Scientist: The target is a bacterial stress-response A/B barrel domain-containing protein.

Target sequence: MIHHIVLFRLKPGITWDSPEVRAAEELQERMGEEIPDLRAWTCGRNITDRAAAHDYAVLGLLDDEAALARYLAHPFHRRTAEAWTALSDRVLADIPARPAPPTTRFPHHPEGDSRVRTR

Starting minibinder sequence: SRFNYSSLSEEDRAIIQSNFNVDAMVKYPDAYGFTPEQAEKYAGKKKEEVDFDEAFAIAMGYDPKKKKQ

Colleague: All the structures and outcomes we discuss are computed predictions, plausible but untested by experiment.

Scientist: Is A31L in the binder favourable or unfavourable for binding?

Colleague: Strongly unfavourable, by prediction. In the starting design, our baseline, Ala31 lies in a loop against the target's Ala81 and Glu82, and its backbone hydrogen-bonds to the target's Thr85. With leucine, the binder has no reliable placement. A loop this close to the target helix probably has little room for a larger side chain.

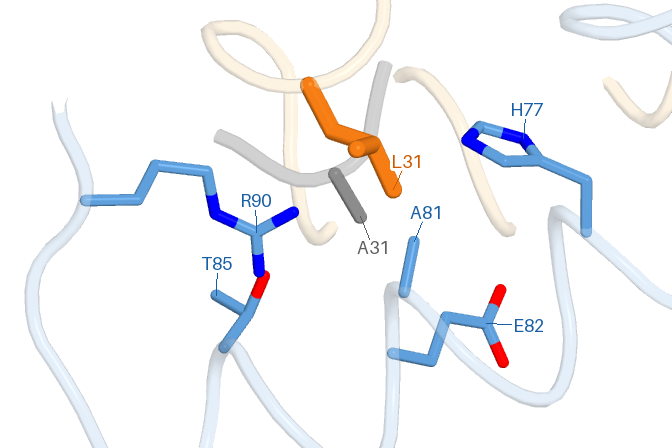
A31L near target His77, Ala81, Glu82, Thr85 and Arg90, with the old side chain in gray, the new one in orange and target residues in blue. In every panel, a dashed line is a polar contact in that particular model; the text counts only contacts that most of the models share.

Scientist: Tell me if D30L compromises binding.

Colleague: Yes, predicted binding is severely compromised. Asp30, in the same binder loop, forms a salt bridge with the target's Arg90. Leucine is similar in size but cannot pair with a positive charge, which may be why this variant has no well-defined bound position. We keep aspartate.

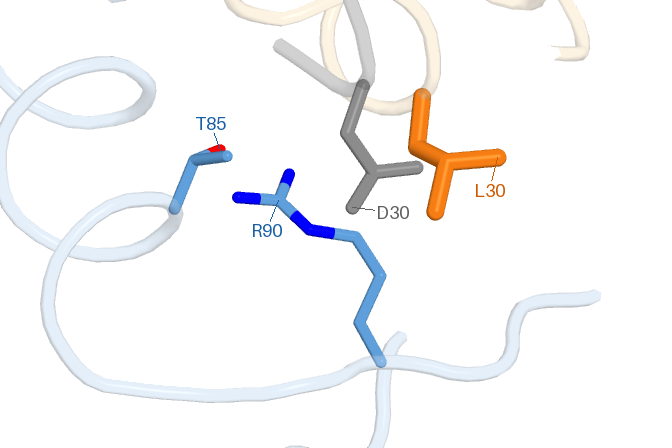
D30L beside target Thr85 and Arg90.

Scientist: Could you say whether L8E is a favourable change?

Colleague: No, it is predicted to be highly unfavourable. Leu8, in a binder loop, rests on the target's Ala66, whose methyl group suits a nonpolar partner. Glutamate would bring a charge that alanine cannot compensate. That explanation is an inference, since the variant's placement is uncertain. Leucine stays.

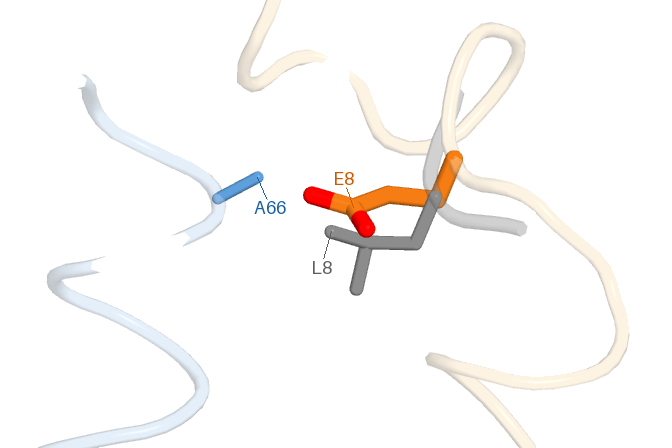
L8E near target Ala66, with the variant superimposed on the baseline's pose.

Scientist: How does Y28D alter the interaction with the target?

Colleague: The modelled interaction is greatly diminished, so the baseline stands. The binder's loop residue Tyr28 lies against the target's Glu82 and Thr85. Aspartate removes the ring and would put a negative charge near that glutamate. Either could explain why no convincing complex emerges.

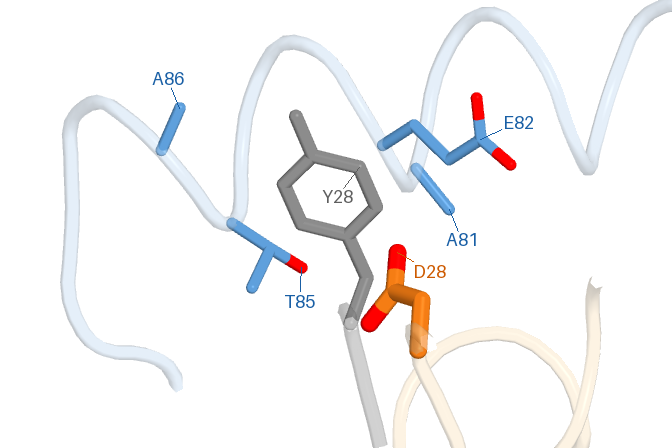
Y28D with target Ala81, Glu82, Thr85 and Ala86.

Scientist: Is D30T favourable or unfavourable?

Colleague: Very unfavourable in the prediction, with no dependable binding position, so we drop it. Threonine is polar, but like leucine it cannot replace the salt bridge from the binder's Asp30 to the target's Arg90. Together the two variants suggest that aspartate's charge, or its effect on loop shape, matters more than polarity alone.

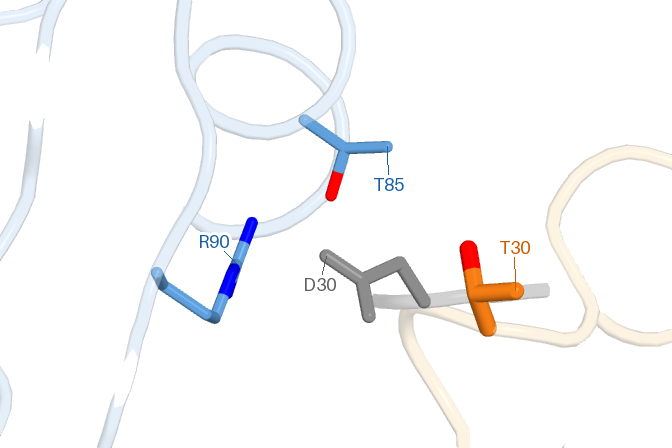
D30T near target Thr85 and Arg90, with the variant overlaid on the baseline's pose.

Scientist: Does N19Y compromise binding?

Colleague: Yes, binding is expected to weaken. Asn19, in the binder's first helix, hydrogen-bonds to the backbone of the target's Ala73 and sits against Ala73 and Pro75. Its own backbone hydrogen-bonds to the target's Arg78. The tyrosine variant cannot be placed with confidence, perhaps because a bulky ring cannot reproduce that short polar contact. Asparagine remains.

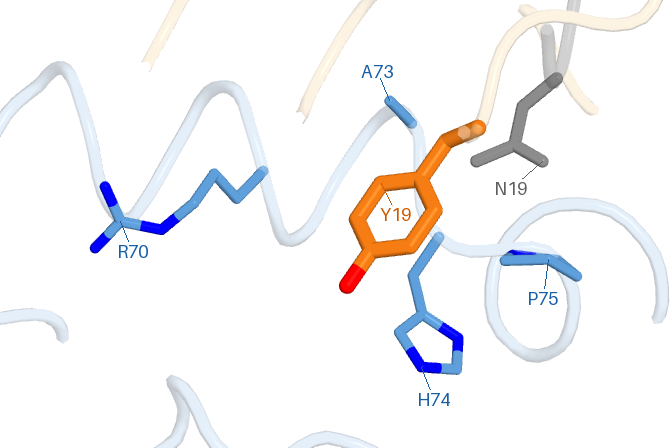
N19Y with target Arg70, Ala73, His74 and Pro75.

Scientist: Would you call I16V a favourable change?

Colleague: No, the prediction is unfavourable, and we keep isoleucine. Ile16, also in the binder's first helix, only grazes the target's Ala69 and Ala73, yet shortening it by one carbon leaves the binding position unresolved. Such light contacts don't readily explain the result.

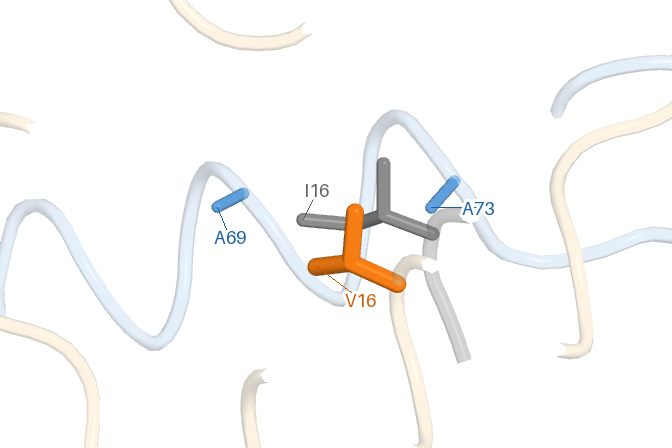
I16V beside target Ala69 and Ala73.

Scientist: State how F3S, A31R and Y62Q together alter the interaction.

Colleague: The predicted interaction is sharply diminished, and none is carried forward. All three are in binder loops. Phe3 covers the target's Glu65 and Ala66, Ala31 fits against its Ala81 and Glu82, and Tyr62 hydrogen-bonds to its Glu65. The variant has no trustworthy placement. Losing two rings or crowding position 31 could be responsible, but their effects can't be separated.

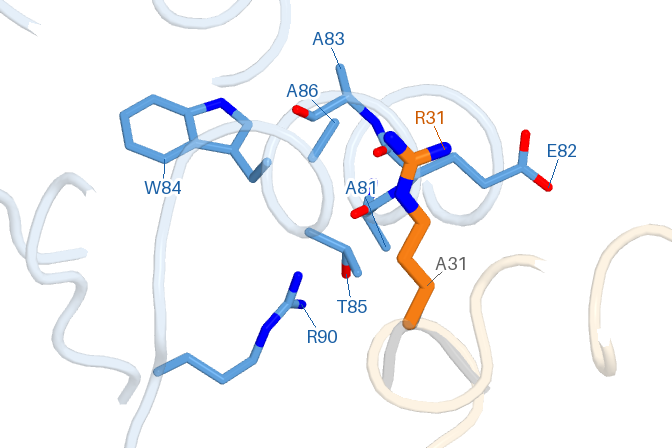
A31R near target Ala81, Glu82, Thr85 and Arg90, with the variant superimposed on the baseline's pose.

Scientist: Is P29G favourable or unfavourable for binding?

Colleague: It is computed to be strongly unfavourable, leaving the complex poorly defined. The binder's Pro29 has no persistent target contact, so contacts offer no explanation. Proline restricts the backbone while glycine frees it, so Pro29 may hold its loop neighbours in position. We retain it.

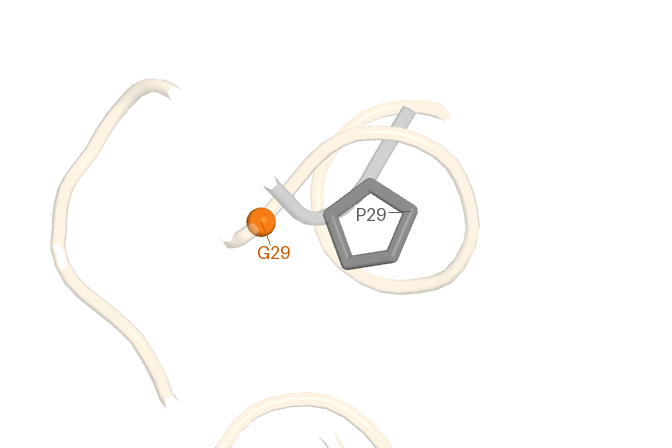
P29G in the binder, with no target residue close enough to draw.

Scientist: Tell me whether Y62L compromises binding.

Colleague: Yes, modelled binding suffers, and the starting design is still the baseline. Leucine lacks the hydroxyl with which the binder's Tyr62 can hydrogen-bond to the target's Glu65, and it also lacks the aromatic ring. Without a reliable bound structure, I can't say which loss matters.

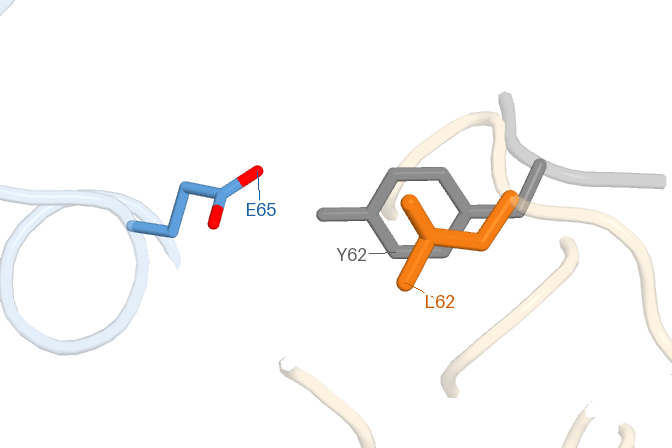
Y62L beside target Glu65.

Scientist: Could you say whether Y28H is favourable?

Colleague: Yes, it is predicted to be favourable, and it becomes the baseline. Where the binder's Tyr28 lies against the target's Glu82 and Thr85, His28 keeps the Glu82 packing and adds a hydrogen bond to it. A compact ring that donates a hydrogen bond plausibly suits this carboxylate, as aspartate would not. Elsewhere, the binder's Ile16 settles onto the target's Ala69, while its Tyr62 loses the bond to the target's Glu65, so that bond appears dispensable.

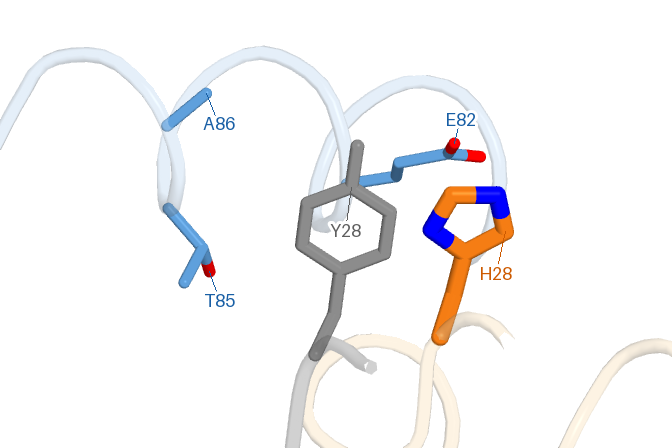
Y28H with target Glu82, Thr85 and Ala86.

Scientist: How does A24D alter the interaction?

Colleague: The predicted interaction is greatly enhanced, and Asp24 joins His28 in the baseline. Neither alanine nor aspartate at this site in the binder's second helix makes a lasting target contact, so direct contacts don't explain the gain. Longer-range attraction to the target's arginines is one possibility.

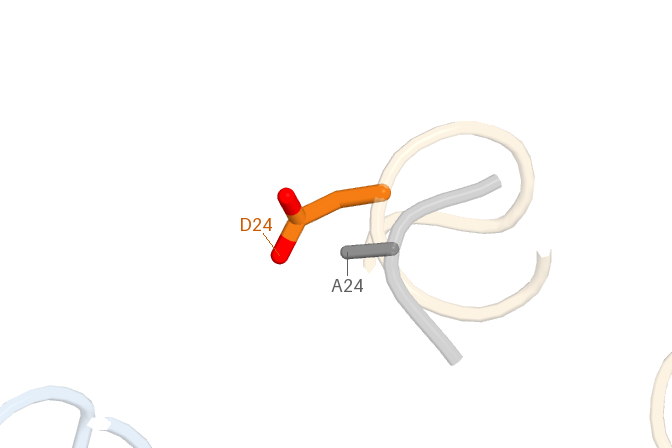
A24D in the binder, with no target residue near enough to show.

Scientist: Is Q38E favourable or unfavourable?

Colleague: Unfavourable, according to the prediction, so glutamine stays. Position 38 is in the binder's third helix, and neither residue consistently touches the target. The cause is unclear, but extra negative charge evidently doesn't help everywhere.

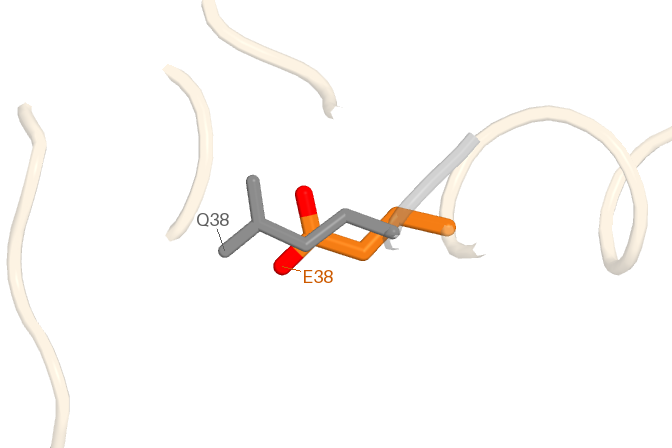
Q38E in the binder, with no target residue within drawing range.

Scientist: Do M25A, H28F and K47E together compromise binding?

Colleague: Yes, predicted binding falls steeply, with no credible placement, and we keep none of them. Phenylalanine retains a ring but cannot make the side-chain hydrogen bond available between the binder's His28 and the target's Glu82. Met25 in the binder's second helix and Lys47 in a loop have no regular target contacts, but changing them could disturb the fold, so H28F can't take all the blame.

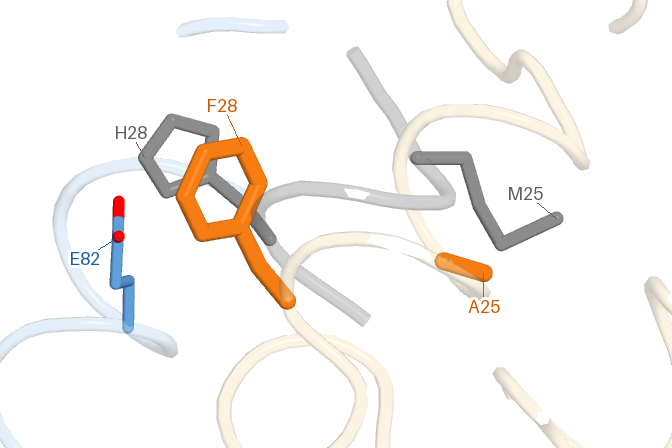
H28F and M25A, shown with target Glu82.

Scientist: Is the combination of N21H, A31G and A59L favourable?

Colleague: Yes, it is favourable in the prediction, and all three enter the baseline. In the binder's fourth helix, Ala59 only brushes the target's Leu72, whereas Leu59 packs against both Leu72 and Ala73, plausibly covering that nonpolar patch better. In the binder's loops, His21 lightly touches the target's Arg78, where Asn21 has no stable contact. Ala31, by now resting on the target's Arg78 and Glu82, gives way to a glycine that just skims those residues and Ala81.

The target's Arg78 also gains a salt bridge from the binder's Asp24 and a hydrogen bond from its Tyr32. Glycine may make room for these, but no single change can be credited.

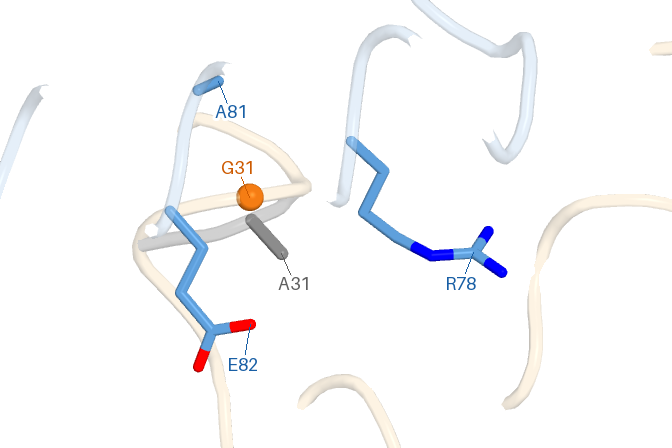
A31G with target Arg78, Ala81 and Glu82.

Scientist: State how I15N, D30H and G31Q together alter the interaction.

Colleague: The computed interaction is greatly diminished, so the baseline holds. Ile15, in the binder's first helix, leans on the target's Arg70, and the binder's Asp30 now rests on the target's Thr85. Asn15 and His30 hardly reach those partners. Gln31 packs against the target's Arg78 and Glu82 and hydrogen-bonds to Glu82, but the binder's His28 loses its packing there. Glutamine may be crowding its neighbour, though the three effects are entangled. A new hydrogen bond doesn't guarantee a better design.

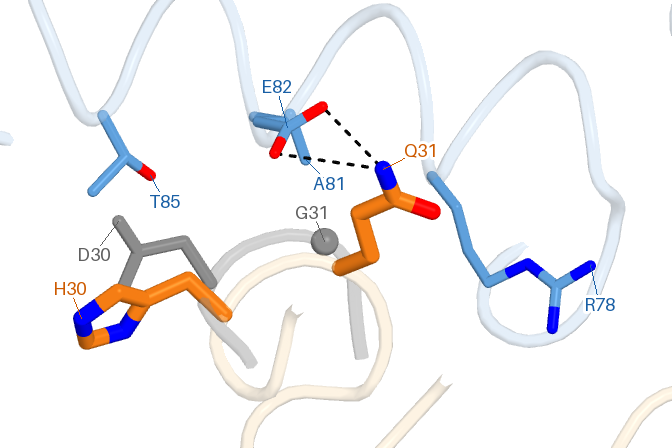
G31Q and D30H with target Arg78, Ala81, Glu82 and Thr85.

Scientist: Which design is best overall?

Colleague: The one carrying N21H, A24D, Y28H, A31G and A59L. It is predicted to bind far better than the starting design, and its interface is modelled with confidence.

Final sequence: SRFNYSSLSEEDRAIIQSNFHVDDMVKHPDGYGFTPEQAEKYAGKKKEEVDFDEAFAILMGYDPKKKKQ

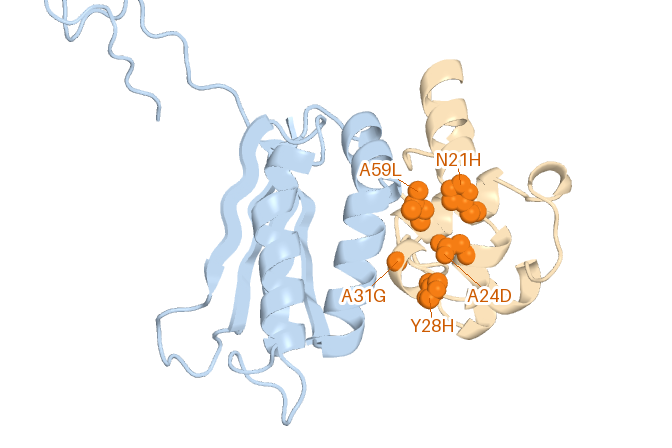
The whole final complex, with the target in pale blue, the binder in pale orange and side chains that differ from the start as orange spheres.

Scientist: What does this target want from a binder?

Colleague: The predictions favour nonpolar cover along the target helix from Glu65 to Ala73. The binder's Phe3 and Leu8 meet Ala66, its Ile16, Phe56 and Met60 gather around Ala69, and its Leu59 and Met60 reach Leu72. The target's Arg70 takes a salt bridge from the binder's Asp12 and packing from its Ile15.

Further along, they favour polar partners. The binder's compact Asn19 sits by the target's Ala73 and Pro75. Its backbone, the acidic Asp24 and the aromatic Tyr32 all engage the target's Arg78. The target's Glu82 is best served, among the residues tried, by histidine at binder position 28. The rest of that binder loop does best with proline at 29, aspartate at 30 and a small residue at 31, although Asp30 ends up against the target's Thr85 without its original salt bridge.

The predictions argue against acidic residues at binder positions 8, 28 and 38, bulk at 19 or 31, valine at 16 and leucine at 62. They also call for care with residues that seem idle, since both A24D and P29G greatly shift predicted binding from sites that have no lasting target contact when changed.